The target is the oxygen regulatory protein NreC from Bacillota.

Target sequence: MLFDPGVTVKIVKAFNSINNEKQDKVEKDNDKLELLTAREKEVAKLIATGKSNKEICNLLFLTEGTVKNYVTRILEKLELNSRTELAVFISKGDI

Starting nanobody (VHH), numbered sequentially along the chain: QVQLVESGGGVVQAGGSLRLSCAASGSTIDRYNTAWYRQAPGNVRRLVAAISAVDGATNYEDSVRGRFTISRDNAENTVSLQMNSLKPEDTAIYYCNVKGFDSRYGRILESWGQGTQVTVSS

All structures and binding outcomes described here come from computational predictions of the complex, not from measurements.

## Mutant 1

With A50G, S52V and D55F in CDR2 and I108T in CDR3, predicted affinity is far lower than for the starting design. In that design, binder A50 rests against target F61, S52 hydrogen-bonds to target R39, D55 grazes R39, and I108 lies on target L59. The substitutions remove a hydroxyl and trim nonpolar surface, but the mutant cannot be placed reliably, so their separate effects are unknown.

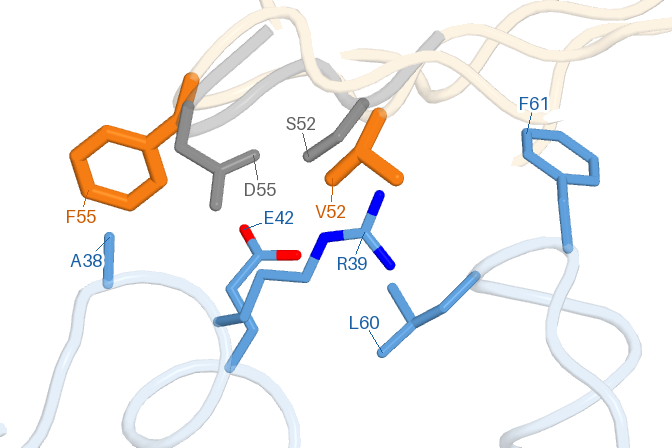
S52V and D55F near target A38, R39, E42 and F61, with old side chains in gray, new ones in orange and target residues in blue. These views use one predicted model apiece and draw its polar contacts as dashes; the description keeps to bonds found in a majority of the models.

## Mutant 2

The CDR3 pair G100R and I108L leaves predicted affinity about the same. Leucine keeps the contact with target L59, while R100 finds no lasting partner. Binder N33 gains a hydrogen bond to target E42, and binder G106 loses its backbone bond to target K51, changes that may offset each other. The starting design is retained.

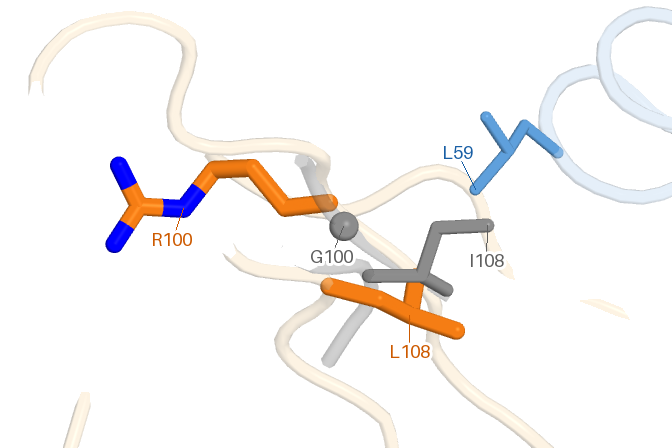
I108L and G100R beside target L59.

## Mutant 3

Combining N33I in CDR1 with A50F, S52E and V54W in CDR2 gives a mutant that underperforms badly in silico. In the starting design, N33 hydrogen-bonds to the backbone of target L59 and touches target F61, while V54 sits against target A38, R39 and E42. Isoleucine cannot make that bond, and glutamate brings negative charge near E42. Either could contribute, though no dependable complex is available to check.

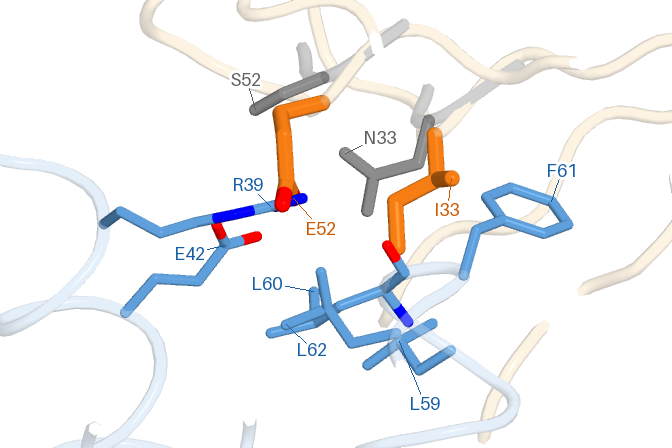
N33I and S52E near target R39, E42, L59 and F61.

## Mutant 4

A50F together with G106Q lowers predicted affinity sharply, leaving the binding mode unresolved. Binder A50 ordinarily shares target F61 with N33, A35 and the framework residues Y37 and L47, so a second ring may not fit. Replacing G106 could also restrict the CDR3 backbone where it bonds to target K51.

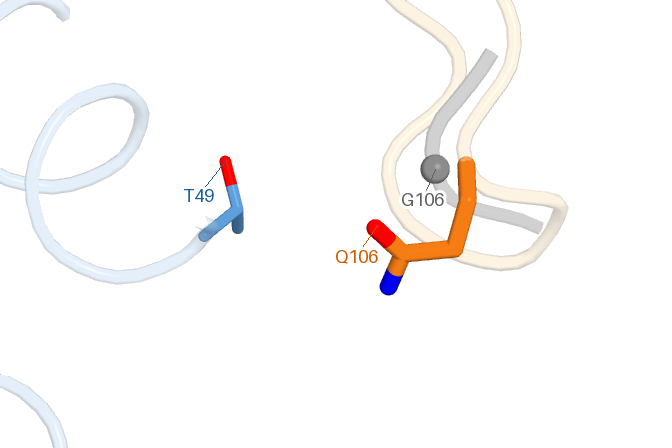
G106Q beside target T49.

## Mutant 5

This mutant carries D55L and N59Y in CDR2 and G100L and F101L in CDR3, and its predicted affinity is much lower. Binder N59 normally hydrogen-bonds to the backbone of target F61, and binder F101 covers target L46, T49, K51 and L59. Tyrosine is unlikely to reproduce the shorter asparagine's bond, but without a credible docked structure no single substitution can be blamed.

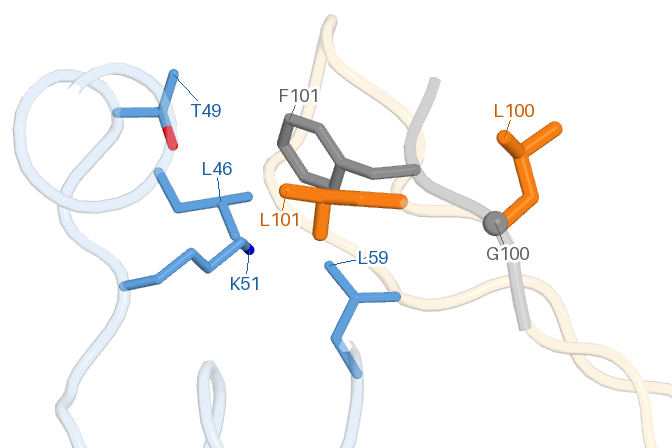
F101L and G100L near target L46, T49, K51 and L59.

## Mutant 6

N33Y, D55E, G100I and F101I, spread over all three CDRs, strongly underperform the starting design in silico. The placement on the target is uncertain. Tyrosine removes the amide that binder N33 offers to the backbone of target L59, and the branched isoleucines may distort CDR3 near that same leucine.

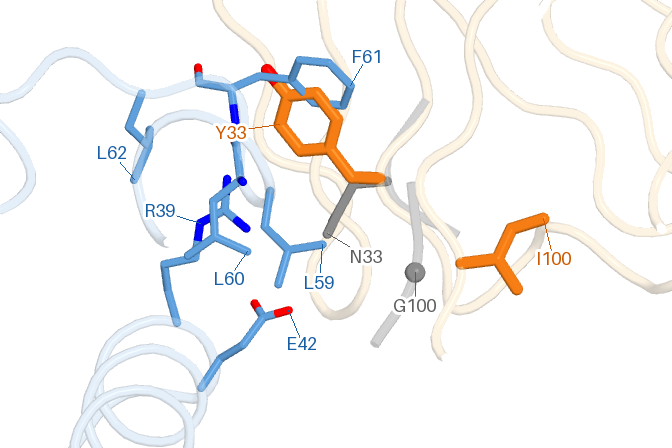
N33Y and G100I near target E42, L59 and F61.

## Mutant 7

On its own, N97M at the base of CDR3 gives lower predicted affinity. Binder N97 only brushes target F61. Methionine would generally suit an aromatic neighbor, but the mutant yields no trustworthy complex, and the contacts do not explain the decline.

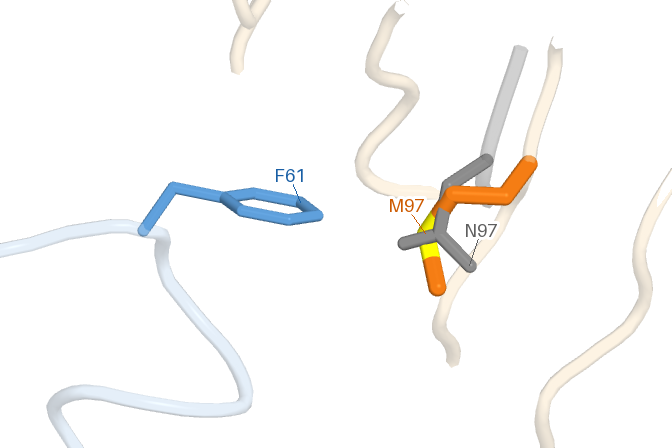
N97M beside target F61.

## Mutant 8

Predicted affinity for the N33T and A50W double mutant is far lower, and its orientation on the target is unsettled. Both binder positions border target F61. Threonine may be too short to preserve the bond to the target L59 backbone, while tryptophan may fill the space that F61 needs.

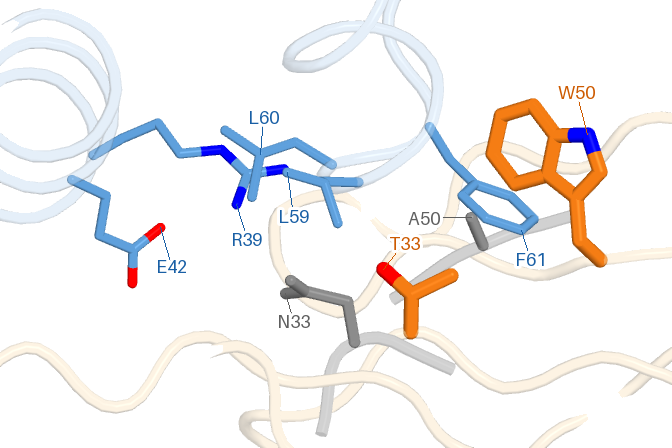
N33T and A50W near target L59, L60 and F61.

## Mutant 9

The single CDR2 substitution D55S outperforms the starting design in silico. Where aspartate only skims target R39, serine fits against target A38 and E42 and hydrogen-bonds to E42. A small, neutral hydroxyl probably suits this glutamate better than another carboxylate does.

The surrounding contacts shift too. Binder S52 now bonds to E42, A57 meets target R39, and I108 reaches target N58. Binder V54, K99 and F101 lose touch with target A38, L59 and L46, respectively. This mutant becomes the best design so far.

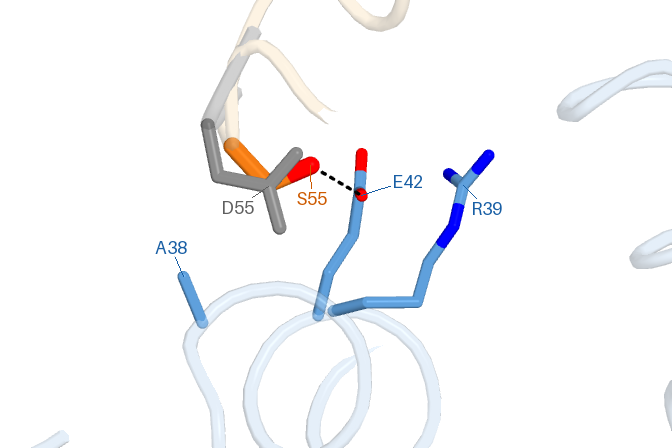
D55S near target A38, R39 and E42.

## Mutant 10

Adding A35K in CDR1 and K99P in CDR3 makes predicted affinity much lower than for the D55S design, and no convincing complex forms. Binder K99 ordinarily hydrogen-bonds to both the side chain and backbone of target N58, which proline cannot do. Lysine at binder position 35 also puts a long, charged group where alanine meets target F61.

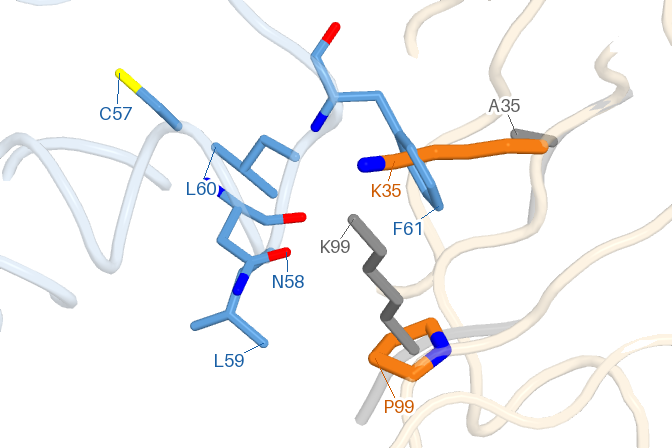
K99P and A35K near target N58, L59 and F61.

## Mutant 11

N33W alone underperforms the best design so far by a wide margin in silico. Asparagine here combines a bond to the target L59 backbone with contact to target F61. No reliable structure emerges with tryptophan, but the isolated substitution suggests that this CDR1 site depends on the amide, on a compact side chain, or on both.

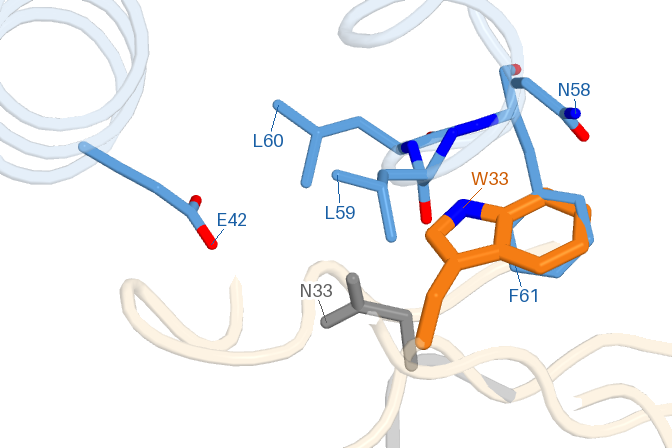
N33W near target E42, L59 and F61.

## Mutant 12

When N97M is paired with F101L in the D55S design, predicted affinity is higher. Methionine turns a marginal contact with target F61 into close packing, leucine keeps the phenylalanine's contacts with target K51 and L59, and binder K99 regains L59. Fuller nonpolar coverage of F61 may help. However, N97M alone fared worse in the starting design, so any benefit seems to depend on S55, L101 or both. The two substitutions are carried forward.

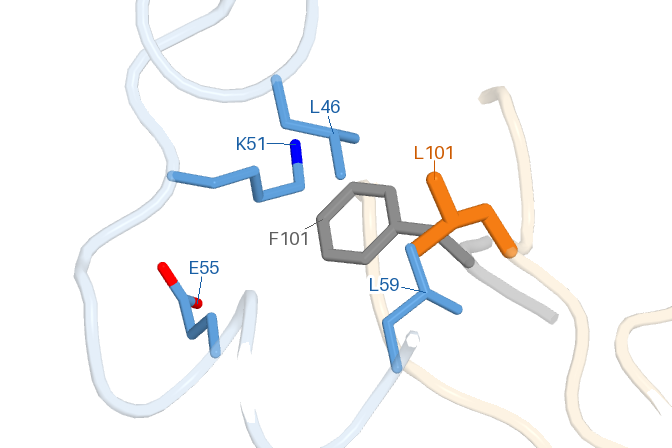
F101L near target L46, K51, E55 and L59.

## Mutant 13

N33W and A35V in CDR1, with S52R and S55D in CDR2, send predicted affinity far below that of the best design so far. The mutant has no well-defined position on the target. It replaces both serines that bond to target E42 and enlarges two side chains beside target F61. Given mutant 11, N33W may be enough to account for the loss.

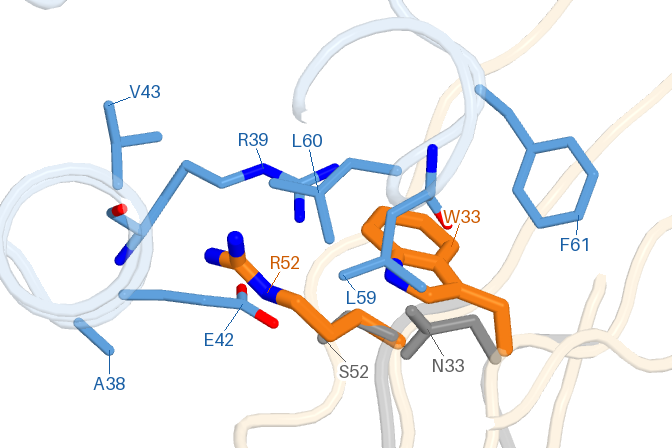
N33W and S52R near target R39, E42, L59 and F61.

## Mutant 14

Here the reversions S55D and M97N join A57E in CDR2 and R107K in CDR3, and the mutant underperforms markedly in silico. Binder positions 52 and 55 lose their bonds to target E42, E57 gives up alanine's contact with target R39, and N97 hardly reaches target F61. Binder L101 slips from target K51 and L59 to L46. Restored bonds from binder S52 to R39 and G106 to K51 apparently cannot compensate, and position 107 has no stable contact with either side chain.

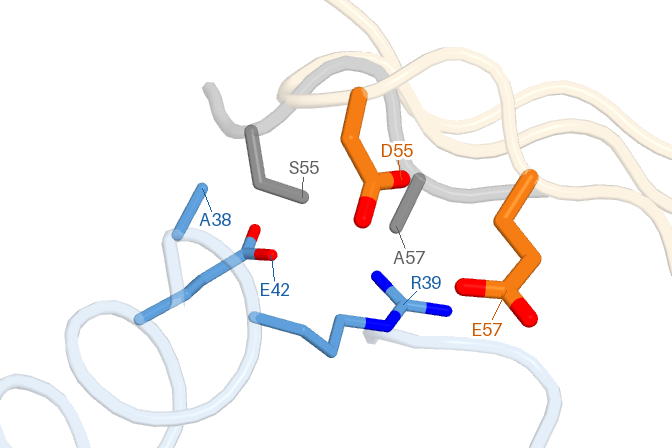
S55D and A57E near target A38, R39 and E42.

## Mutant 15

Y105R in CDR3 leaves predicted affinity essentially unchanged. Neither tyrosine nor arginine engages the target consistently, which may explain the tolerance. A hydrogen bond appears between binder N59 and target R39 without a clear benefit, and the substitution is not kept at this step.

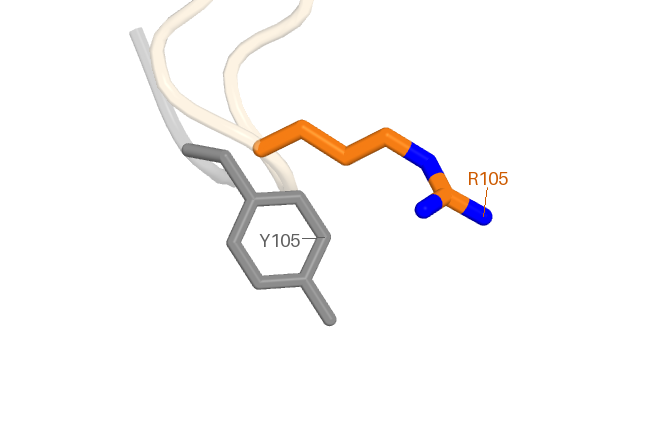
Y105R, with no target residue close enough to be drawn.

## Mutant 16

With D30S in CDR1 and G100R, Y105R and E110S in CDR3, the nanobody outperforms the best design so far in silico. Direct contacts do little to explain this: R100 only grazes target L59, S110 loses glutamate's faint contact with target N58, and positions 30 and 105 stay off the interface. The added positive charge might favor approach to acidic target residues, or the loops may be better arranged. All four substitutions are carried forward, with none individually credited.

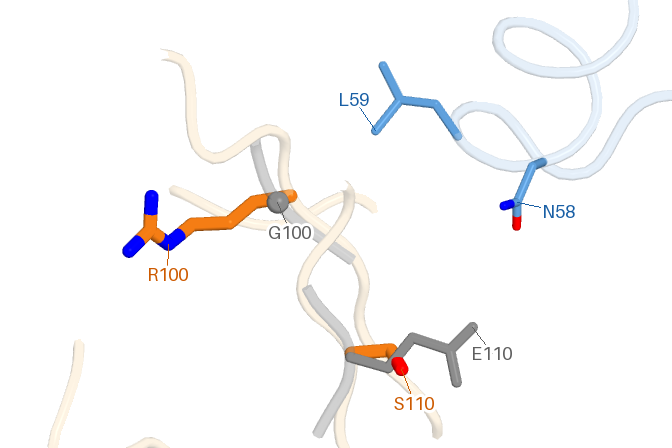
G100R and E110S near target N58 and L59.

## Mutant 17

Predicted affinity drops steeply with S55Q in CDR2 and L101Y in CDR3. Glutamine still touches target E42 but loses serine's hydrogen bond to it and the contact with target A38; binder V54 also leaves E42. Tyrosine preserves the contacts with target K51 and L59. The losses point to glutamine being too long for its site, although the two substitutions are not tested separately.

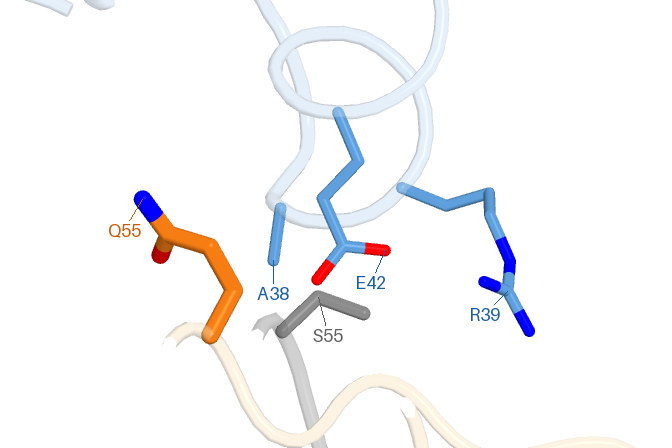
S55Q near target A38, R39 and E42.

## Mutant 18

I108Y in CDR3 underperforms the best design so far in silico. Like isoleucine, tyrosine lies against target N58 and L59, and it adds a hydrogen bond to the backbone of target E55. The contacts therefore do not explain the result, though the larger ring may fit less comfortably than an aliphatic side chain.

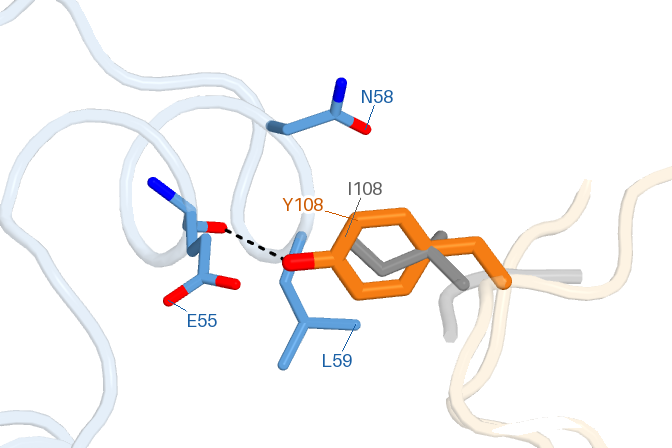
I108Y near target E55, N58 and L59.

## Mutant 19

For N33K in CDR1 with N59M in CDR2, predicted affinity is far lower, and no secure binding mode is found. In the best design so far, binder N59 bonds to target R39 and the target F61 backbone and touches target L62, while binder N33 bonds to the target L59 backbone. Removing both amides probably weakens the anchoring on either side of F61.

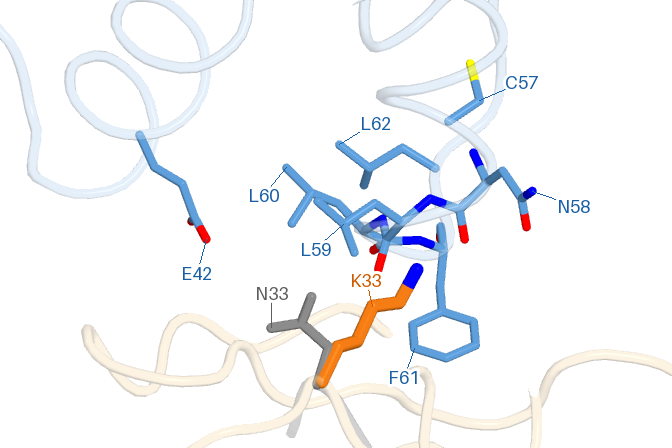
N33K near target E42, L59, F61 and L62.

## Final design and target preferences

The overall best design is mutant 16, which carries D30S, D55S, N97M, G100R, F101L, Y105R and E110S. Its predicted affinity is far higher than that of the starting design, and its interface is modelled with confidence.

Final sequence: QVQLVESGGGVVQAGGSLRLSCAASGSTISRYNTAWYRQAPGNVRRLVAAISAVSGATNYEDSVRGRFTISRDNAENTVSLQMNSLKPEDTAIYYCMVKRLDSRRGRILSSWGQGTQVTVSS

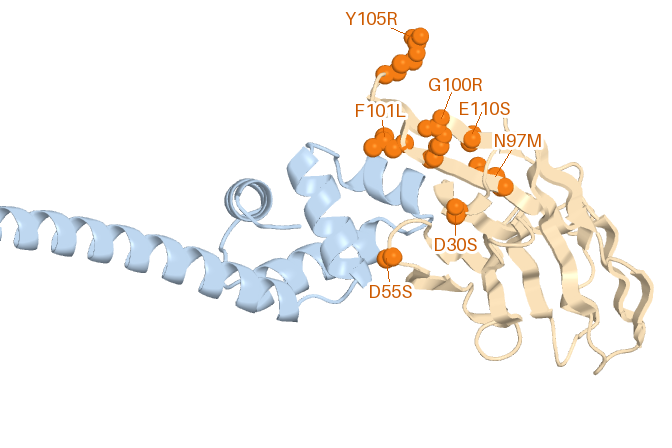
The final complex, with the target in pale blue, the binder in pale orange and side chains that differ from the start as orange spheres.

The predictions favor a close-fitting pocket for target F61, formed by small binder A35 and A50, framework Y37 and L47, and, in the final context, M97. Polar binder side chains secure the surrounding target segment: N33 bonds to the L59 backbone, N59 to the F61 backbone and R39, and K99 to N58. Against the target helix bearing A38, R39 and E42, they favor compact CDR2 residues, notably serines at positions 52 and 55 that bond to E42, alongside V54 and A57. Aliphatic binder L101 and I108 cover target L59 and its neighbors K51 and N58.

The predictions disfavor tryptophan at binder position 33, aspartate at 55 and tyrosine at 108, each supported by a single-substitution comparison. Evidence from combined substitutions also argues, less firmly, against bulk at 35, 50 and 55, and against replacing N33, N59 or K99.